Substitutions in an antibody Fv against a DUF2188 domain-containing protein

The starting design is an antibody Fv modelled across the strands and a neighbouring helix of a DUF2188 domain-containing protein from Fibrella aestuarina. All structures and binding effects are computed rather than measured, and may be mistaken.

Target: MRQKVYTVELFSSMQKWGIQLTDSDKRFPFFEFHPTQSEAVRLAREAAAVDQQKGIVARVVVKDEQGGPEQTYTYSLGT

Starting design: VH: QVQLQQPGAELVQPGTSVRLSCKASGYSLNTSYMHWVKQRPGQGLEWIGEIHTEIDLTNYNEKFKTKATLTVDKSSSTAYMQLSSLTSEDSAVYYCTRPIILQTALKYWGQGTLVTVSA VL: DIQMTQSPASLSASVGETVTITCRASGNIGYDLAWYQQKQGKSPQLLVYNTNDLADGVPSRFSGSESGTQYSLKINSLQPEDFGSYYCQHISYGSSTFGSGTKLELK

Modelled complex:
Amino acid sequence: MRQKVYTVELFSSMQKWGIQLTDSDKRFPFFEFHPTQSEAVRLAREAAAVDQQKGIVARVVVKDEQGGPEQTYTYSLGT
Amino acid sequence: QVQLQQPGAELVQPGTSVRLSCKASGYSLNTSYMHWVKQRPGQGLEWIGEIHTEIDLTNYNEKFKTKATLTVDKSSSTAYMQLSSLTSEDSAVYYCTRPIILQTALKYWGQGTLVTVSA
Amino acid sequence: DIQMTQSPASLSASVGETVTITCRASGNIGYDLAWYQQKQGKSPQLLVYNTNDLADGVPSRFSGSESGTQYSLKINSLQPEDFGSYYCQHISYGSSTFGSGTKLELK
Repeated sequence: MRQKVYTVELFSSMQKWGIQLTDSDKRFPFFEFHPTQSEAVRLAREAAAVDQQKGIVARVVVKDEQGGPEQTYTYSLGT
Repeated sequence: QVQLQQPGAELVQPGTSVRLSCKASGYSLNTSYMHWVKQRPGQGLEWIGEIHTEIDLTNYNEKFKTKATLTVDKSSSTAYMQLSSLTSEDSAVYYCTRPIILQTALKYWGQGTLVTVSA
Repeated sequence: DIQMTQSPASLSASVGETVTITCRASGNIGYDLAWYQQKQGKSPQLLVYNTNDLADGVPSRFSGSESGTQYSLKINSLQPEDFGSYYCQHISYGSSTFGSGTKLELK
């Protein structure tokens, strides 16, 4: 089953919030950087919801400013 | 409004190198990938490669690994592609293009630079 | 590497007709497929991404679909502005392949 994980974390050297997308069907991750955690989370959650509609299991893993766990959103296909 | 600005044409000699520019403007300063695409006259599109404008991560189509070198200048929001050891096979239009946010599909396209390698 | 076999290479049609262009992937690409229109002398324009999502500003007469490894672009009720070249693309992080293209000409 194809799975996507959007990890939102602060890249402190750049002072930007990165979205790292890992896809179980792909060898290479995707990166995109945003100025705030809330913008990165919003965009990642929108993308994960679209993935769910297309039959792809998705999660959004949000880290705090220190790299610790803050929140996970799960977009599964069924109950 | 997102705009990708490319010079219209380059006339170059065989055996030399050329560096093509692509200046991004009007887009969110959020950084993502810049892609380059080749199109010979009357022919289809060929993907050359991509470069991440913030972290300088590059990926190339194997066919172009020794022909093309992708770089960025973050301070000017300009991506570059250098083509080396030019031959007539390199005469083409070269596009720079960028994806939709958090997608791979290429929404924003430059006008293309026509490279002509003269005999 | 994934190859994209696009057909037909050329197609003649009249305004008001419905046409379908296909691409077949050599392997599993899931929903990672886009369609582009290119009018002569212009840059490509994105029509469809994620197999069946219309890009902003694209008329609803365009639609994308898939069946297995075959992907289709359907254009209902052709308009004069629809003539030109069409390309499919598999695009993923780190790799991409375009189809060979379809030239759609006014009959």

Numbering is sequential along each chain. Binder residues are marked VH or VL, and unmarked residues belong to the target.

VH Thr31 and VH His52 hydrogen-bond to the backbone of one strand, at Phe33 and Phe31 respectively. Nearby, VH Tyr33, VH His52 and VH Ile55 together cover Phe30, Phe31 and Phe33, while VH Leu102 reaches Ile19 and Leu43. VL Tyr93 lies against Leu21, Phe28 and Phe30, and VL aspartates pair with Arg2, Lys26 and Lys54.

The first mutant combines VH L57A with VL I29V and Y93W. VH Leu57 has no stable contact and VL Ile29 only grazes Lys26, whereas VL Tyr93 covers its hydrophobic patch from CDR-L3. Under these substitutions, predicted affinity goes down. The tryptophan rests on Pro29 instead, suggesting that the larger ring fits the patch poorly, though its effect is not isolated.

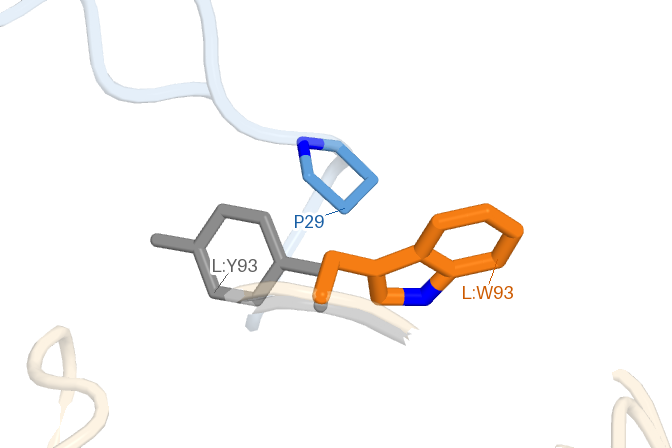
VL Y93W is shown by Pro29, with the old side chain in gray (overlaid on the new pose), the new one in orange and the target in blue. Here and below, any dashes link polar atoms that lie close in one sampled model; a bond that most other predictions lack is treated as absent in the text.

VH S32A and VL Y31H alter residues that lie against Glu32 and Lys54, respectively. Relative to the running best, still the starting design, they greatly weaken the modelled association. The histidine bonds to the Lys54 backbone, but the alanine only skims the strand and VH Thr31 loses its bond to Phe33. Loosened strand pairing may contribute.

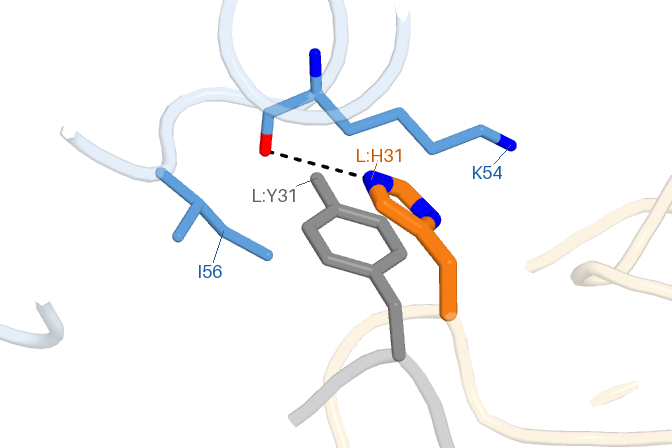
VL Y31H is shown with Lys54 and Ile56.

VH L106F changes a CDR-H3 residue with no stable contact, and VL S92D a CDR-L3 serine resting on Lys26. The binding outlook is likely positive, and both are carried forward. The aspartate adds a salt bridge to Lys26, and VL Tyr31 gains contact with Ile56. Charge pairing is the simplest explanation, although the phenylalanine could act indirectly.

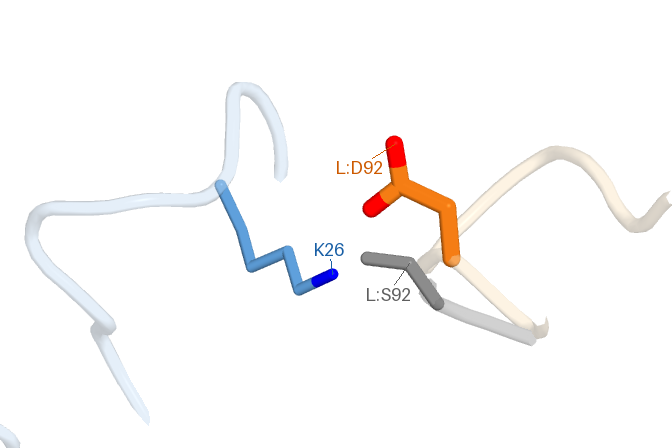
VL S92D is shown with Lys26.

In CDR-H3, VH I100L and Q103H replace residues that brush Glu32 and Phe30, respectively. Under this pair, computed affinity goes up, and the mutant becomes the running best. Both new side chains remain peripheral, so their contacts do not explain the gain. Elsewhere, VL Tyr93 acquires a hydrogen bond to Asp23.

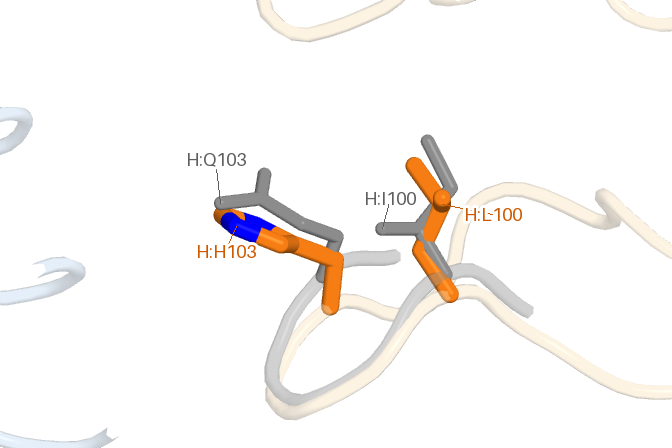
VH Q103H and I100L are shown, with no target residue near enough to draw.

VH S32T changes a serine now in light contact with Phe30, Phe31 and Glu32, and VL D53N neutralizes a salt-bridge partner of Lys54. Relative to the running best, the predicted association is essentially unaltered, and neither is kept. The threonine touches the same residues lightly, while the asparagine hydrogen-bonds to Lys54, which may partly substitute for the charge pair.

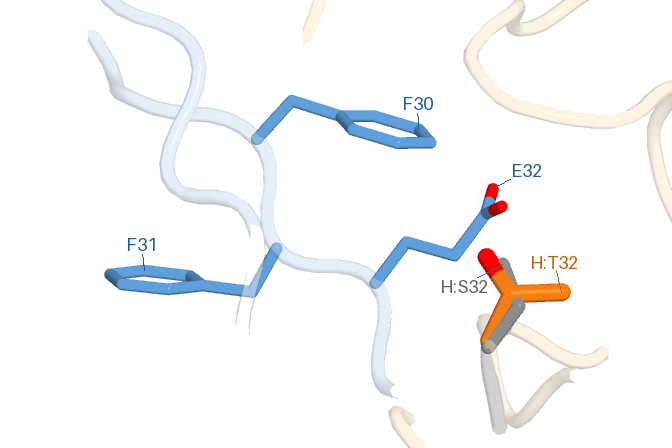
VH S32T is shown with Phe30, Phe31 and Glu32.

VH H52Y replaces the CDR-H2 histidine on Phe31 and Phe33, and VH L102M the CDR-H3 leucine on Ile19, Glu32, Leu43 and Ala47. The binding outlook is likely strongly negative. The pose shifts, leaving the tyrosine just grazing Phe33 and the methionine against Tyr6, Ile19 and Phe31. VH Thr31 and VH Tyr33 lose their bonds to the strand, suggesting that one or both new shapes disturb its alignment with the binder.

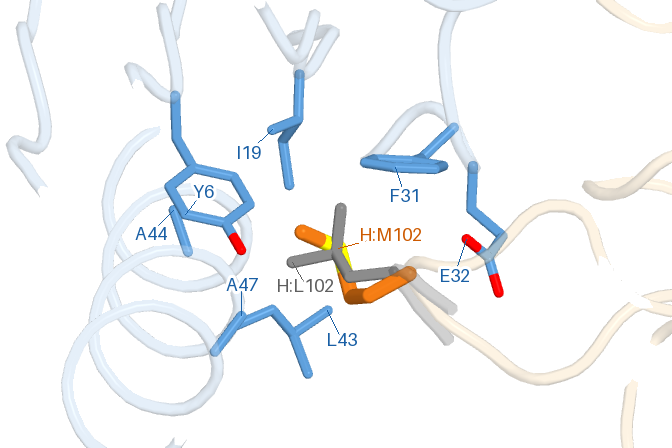
VH L102M is shown with Tyr6, Ile19, Phe31, Glu32, Leu43 and Ala47.

VL N50E alters a CDR-L2 residue with a backbone hydrogen bond to Lys54. It comes with VL Y93F, at the tyrosine that bonds to Asp23 and covers Leu21, Lys26 and Phe28 through Phe30. Under these substitutions, expected affinity falls sharply. In a shifted pose, the glutamate pairs with Arg2 and Lys4 but approaches the like-charged Asp23, and the phenylalanine lies on Arg27, Phe28 and Pro29. The new salt bridges apparently cannot offset the rearrangement, which costs VH contacts with Phe31.

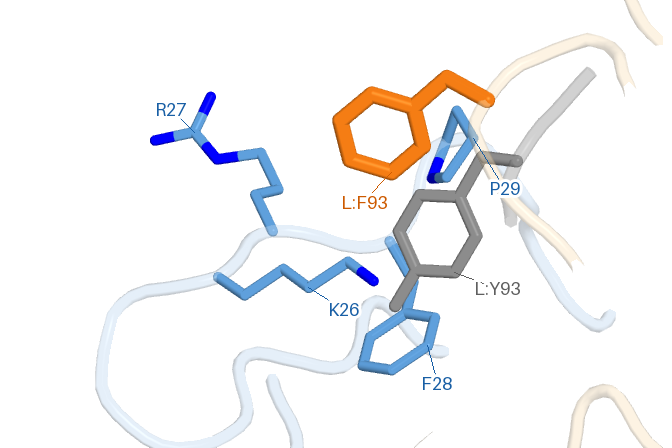
VL Y93F is shown with Lys26, Arg27, Phe28 and Pro29, the old binder overlaid on the new pose.

VH N30T and H103N change residues at the fringe of the strands, while VL Y31D removes a CDR-L1 tyrosine that now bonds to Lys4 and Asp51 and lies against Lys54 and Ile56. Relative to the running best, the modelled association weakens. VH Thr30 bonds to Lys16, VH Asn103 stays peripheral, and VL Asp31 pairs with Arg2. A short carboxylate probably cannot replace both the ring's packing and its hydroxyl's reach.

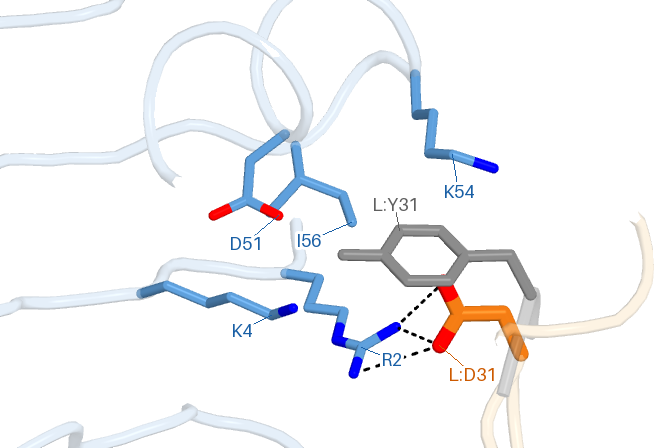
VL Y31D is shown with Arg2, Lys4, Asp51, Lys54 and Ile56.

VH L102A trims the leucine between Ile19 and the helix, VH T104I alters a contact with Phe30, and VL N52T changes a hydrogen-bond partner of Lys54. The outlook for binding is likely negative. The isoleucine and threonine preserve their predecessors' contacts, but the alanine holds none, and VH Ile101 leaves Leu43. Lost hydrophobic burial is the probable cause.

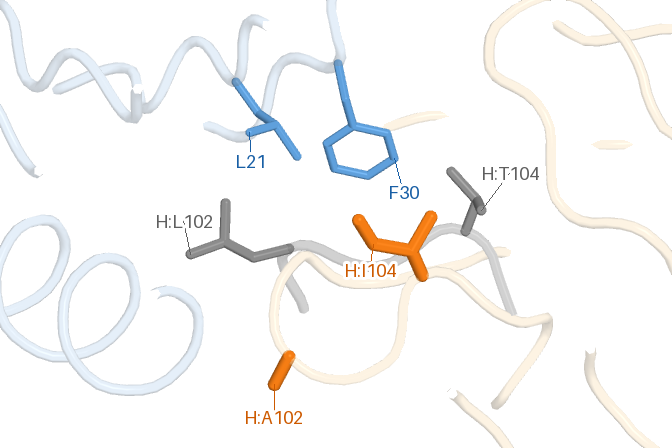
VH L102A and T104I are shown with Leu21 and Phe30, the old binder overlaid on the new pose.

VH S28M and VL I91G replace residues that skim Lys16 and Lys26, respectively, and VH H52E removes the histidine bonded to the Phe31 backbone. Under this combination, predicted affinity goes down. The glutamate retains only packing against Phe33, and VH Thr31 loses its strand bond. The other two positions make little or no contact, which points tentatively to a carboxylate being ill suited to this aromatic surface.

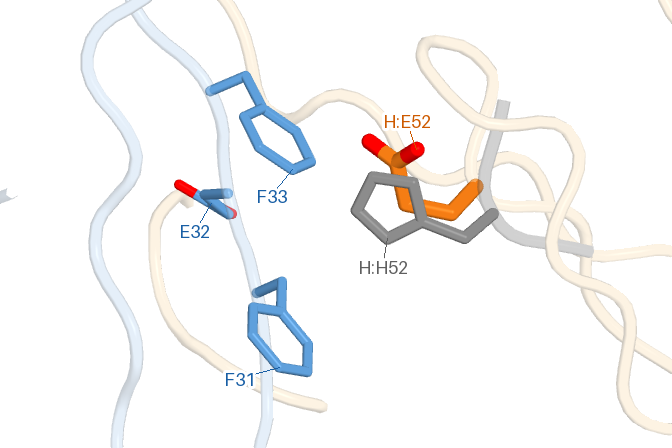
VH H52E is shown with Phe31, Glu32 and Phe33.

VH H52V replaces the same histidine, alongside VL N52Y at an asparagine bonded to Lys54. Relative to the running best, the computed association is far weaker. No reliable pose emerges, so new contacts cannot be assigned. Valine cannot make the histidine's side-chain hydrogen bond and tyrosine might crowd CDR-L2, but both explanations are conjecture.

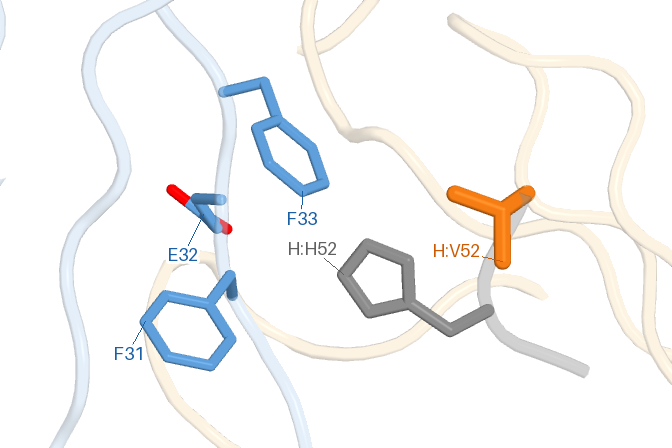
VH H52V is shown with Phe31, Glu32 and Phe33.

VH T31V changes the threonine that touches Phe33 and pairs with its backbone, and VL Y93L the tyrosine spanning Leu21, Asp23 and the loop leading to Phe30. The binding outlook is likely neutral, and the running best stands. Valine keeps the backbone bond, which needs no hydroxyl, and leucine keeps Phe28 and Phe30. Covering these two rings may matter more than the tyrosine's other contacts.

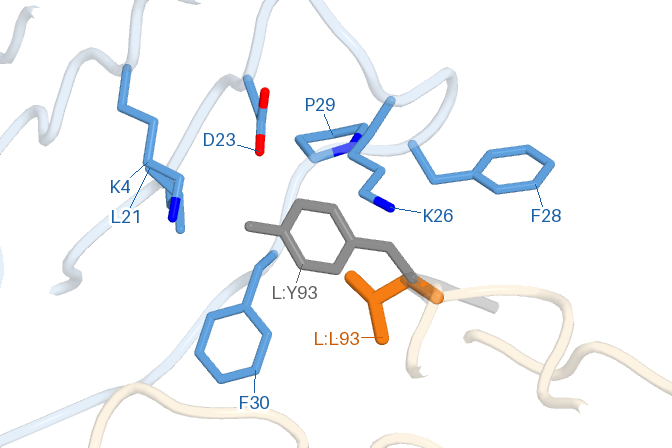
VL Y93L is shown with Leu21, Asp23, Lys26, Phe28, Pro29 and Phe30.

VH L102R and VL Y31R replace the leucine against Ile19 and Leu43 and the tyrosine among Lys4, Asp51 and Lys54. Under the two arginines, expected affinity drops steeply. The complex cannot be placed with confidence. Charge in a largely hydrophobic site and repulsion from the lysines are both plausible causes.

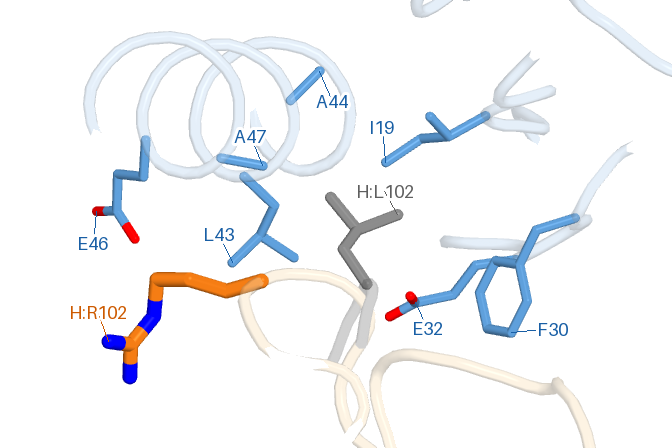
VH L102R is shown with Ile19, Phe30, Glu32, Leu43, Glu46 and Ala47.

VH N30T and S32T are next combined with VL I91G. The two CDR-H1 residues only brush Lys16 and the Phe30 to Phe33 strand, and the isoleucine grazes Lys26. Relative to the running best, the predicted association strengthens, and all three are carried forward. Both threonines rest on Glu32, VH Thr30 bonds to His34, and VL Gly91 makes a backbone hydrogen bond with Lys26. VH Leu102 also gains Tyr6 and Phe30. Each substitution has appeared in a neutral or poorer mutant, so the closer fit seems to depend on the accompanying residues.

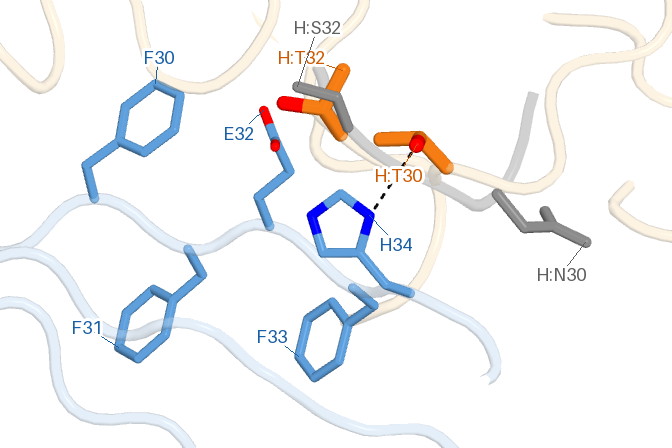
VH N30T and S32T are shown with Phe30 through His34, the old binder overlaid on the new pose.

VH T32N and H52R replace the threonine on Glu32 and the histidine on Phe31 and Phe33, while VL H90W enlarges a residue that scarcely reaches Lys26. The outlook for binding is likely very negative. The arginine retains the Phe31 backbone bond but lies on Phe30, the asparagine leaves Glu32, and the tryptophan remains marginal. VH Leu29 loses Pro35 and VH Thr30 its His34 bond, suggesting that CDR-H1 is dislodged.

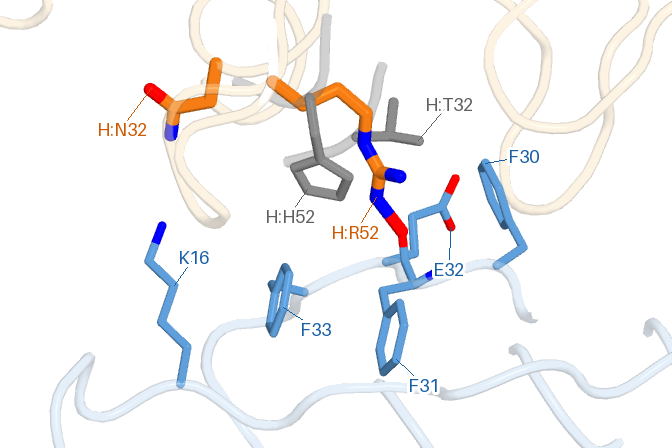
VH H52R and T32N are shown with Lys16 and Phe30 through Phe33.

VH I101V and L102G shrink the CDR-H3 pair that covers Glu32, Leu43 and their surroundings, and VL Y93W enlarges the ring over Phe28 and Phe30. Under these substitutions, modelled affinity goes down greatly. The valine keeps only Glu32, the glycine hardly meets the target, and the tryptophan holds only Lys26 and Phe30. Emptying the leucine's site probably contributes, as with alanine.

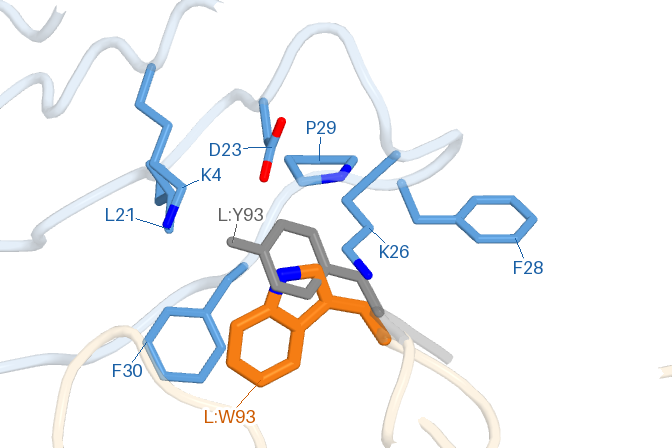
VL Y93W is shown with Leu21, Asp23, Lys26, Phe28, Pro29 and Phe30.

VH L29M changes the leucine against Pro35, and VL D32N neutralizes the CDR-L1 aspartate bridging Arg2 and Lys26. Relative to the running best, the computed association weakens. Neither new residue holds a stable contact, and VH Thr30 trades His34 for Lys16. The lost charge pairs, the altered CDR-H1 packing or both could be responsible.

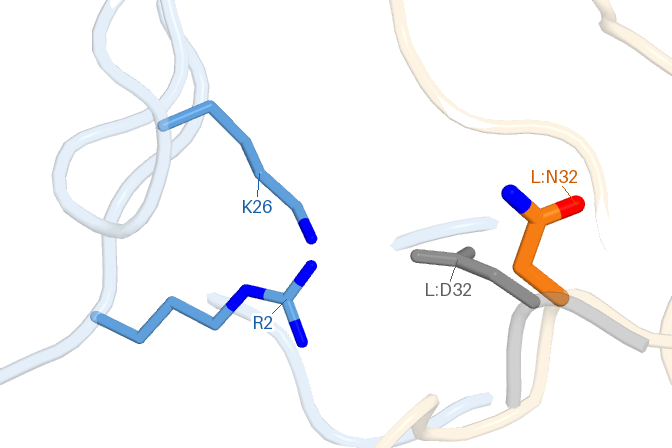
VL D32N is shown with Arg2 and Lys26.

VH I101L alters the isoleucine on Glu32 and Leu43, VL D53N the aspartate paired with Lys54, and VL G91A the glycine bonded to Lys26. The binding outlook is likely strongly negative. The leucine keeps both contacts and the asparagine bonds to Lys54, but the alanine loses Lys26, and VL Tyr93 releases Asp23, Phe28 and Pro29. Since VL D53N is tolerated in an earlier mutant, distortion of CDR-L3 by the added methyl group is a reasonable but unproven explanation.

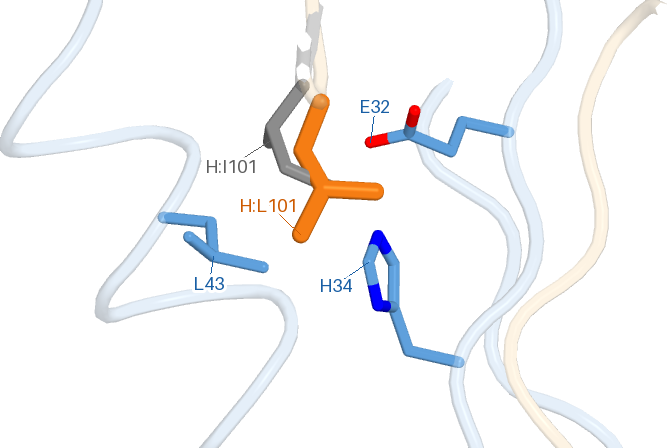
VH I101L is shown with Glu32, His34 and Leu43.

The best design overall carries VH N30T, S32T, I100L, Q103H and L106F with VL I91G and S92D. It is predicted to bind far better than the starting design, and its interface is modelled with confidence.

Final design: VH: QVQLQQPGAELVQPGTSVRLSCKASGYSLTTTYMHWVKQRPGQGLEWIGEIHTEIDLTNYNEKFKTKATLTVDKSSSTAYMQLSSLTSEDSAVYYCTRPLILHTAFKYWGQGTLVTVSA VL: DIQMTQSPASLSASVGETVTITCRASGNIGYDLAWYQQKQGKSPQLLVYNTNDLADGVPSRFSGSESGTQYSLKINSLQPEDFGSYYCQHGDYGSSTFGSGTKLELK

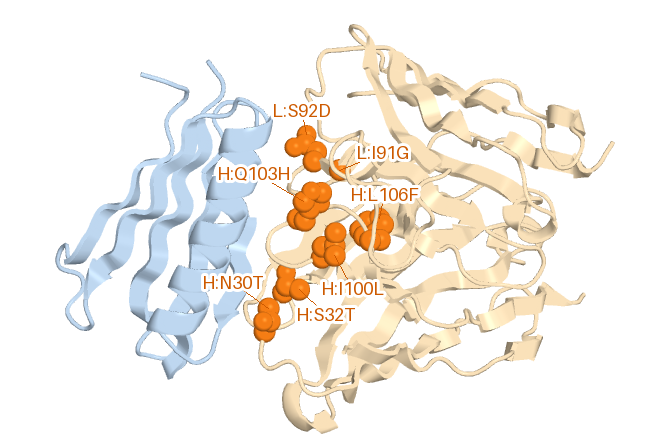
The final complex is shown with the target in pale blue, the binder in pale orange and the side chains that differ from the start as orange spheres.

Against this target, the predictions favor a binder that hydrogen-bonds to the backbone of the Phe30 to His34 strand while covering its aromatic rings. Histidine at VH 52 does both, supported by VH Tyr33 and VH Ile55, and every mutant replacing it fares worse. VH 31 works through its backbone and appears to accept threonine or valine, while threonines suit VH 30 and 32 together. Between strand and helix, the preference is for branched hydrophobic side chains at VH 101 and 102, especially leucine at the latter, where mutants with small residues, methionine or arginine all fall behind.

On the VL side, the predictions favor aspartates at VL 32 and 92 facing the basic patch of Arg2 and Lys26, tyrosine at VL 31, glycine at VL 91 in the final context, and polar CDR-L2 partners for Lys54. VL 93 does best covering both Phe28 and Phe30, as tyrosine and leucine do and the mutants with phenylalanine or tryptophan do not. Because substitutions come in groups, these preferences are inferences. Overall, the predictions argue against giving up strand hydrogen bonds or hydrophobic packing, even in exchange for a new salt bridge.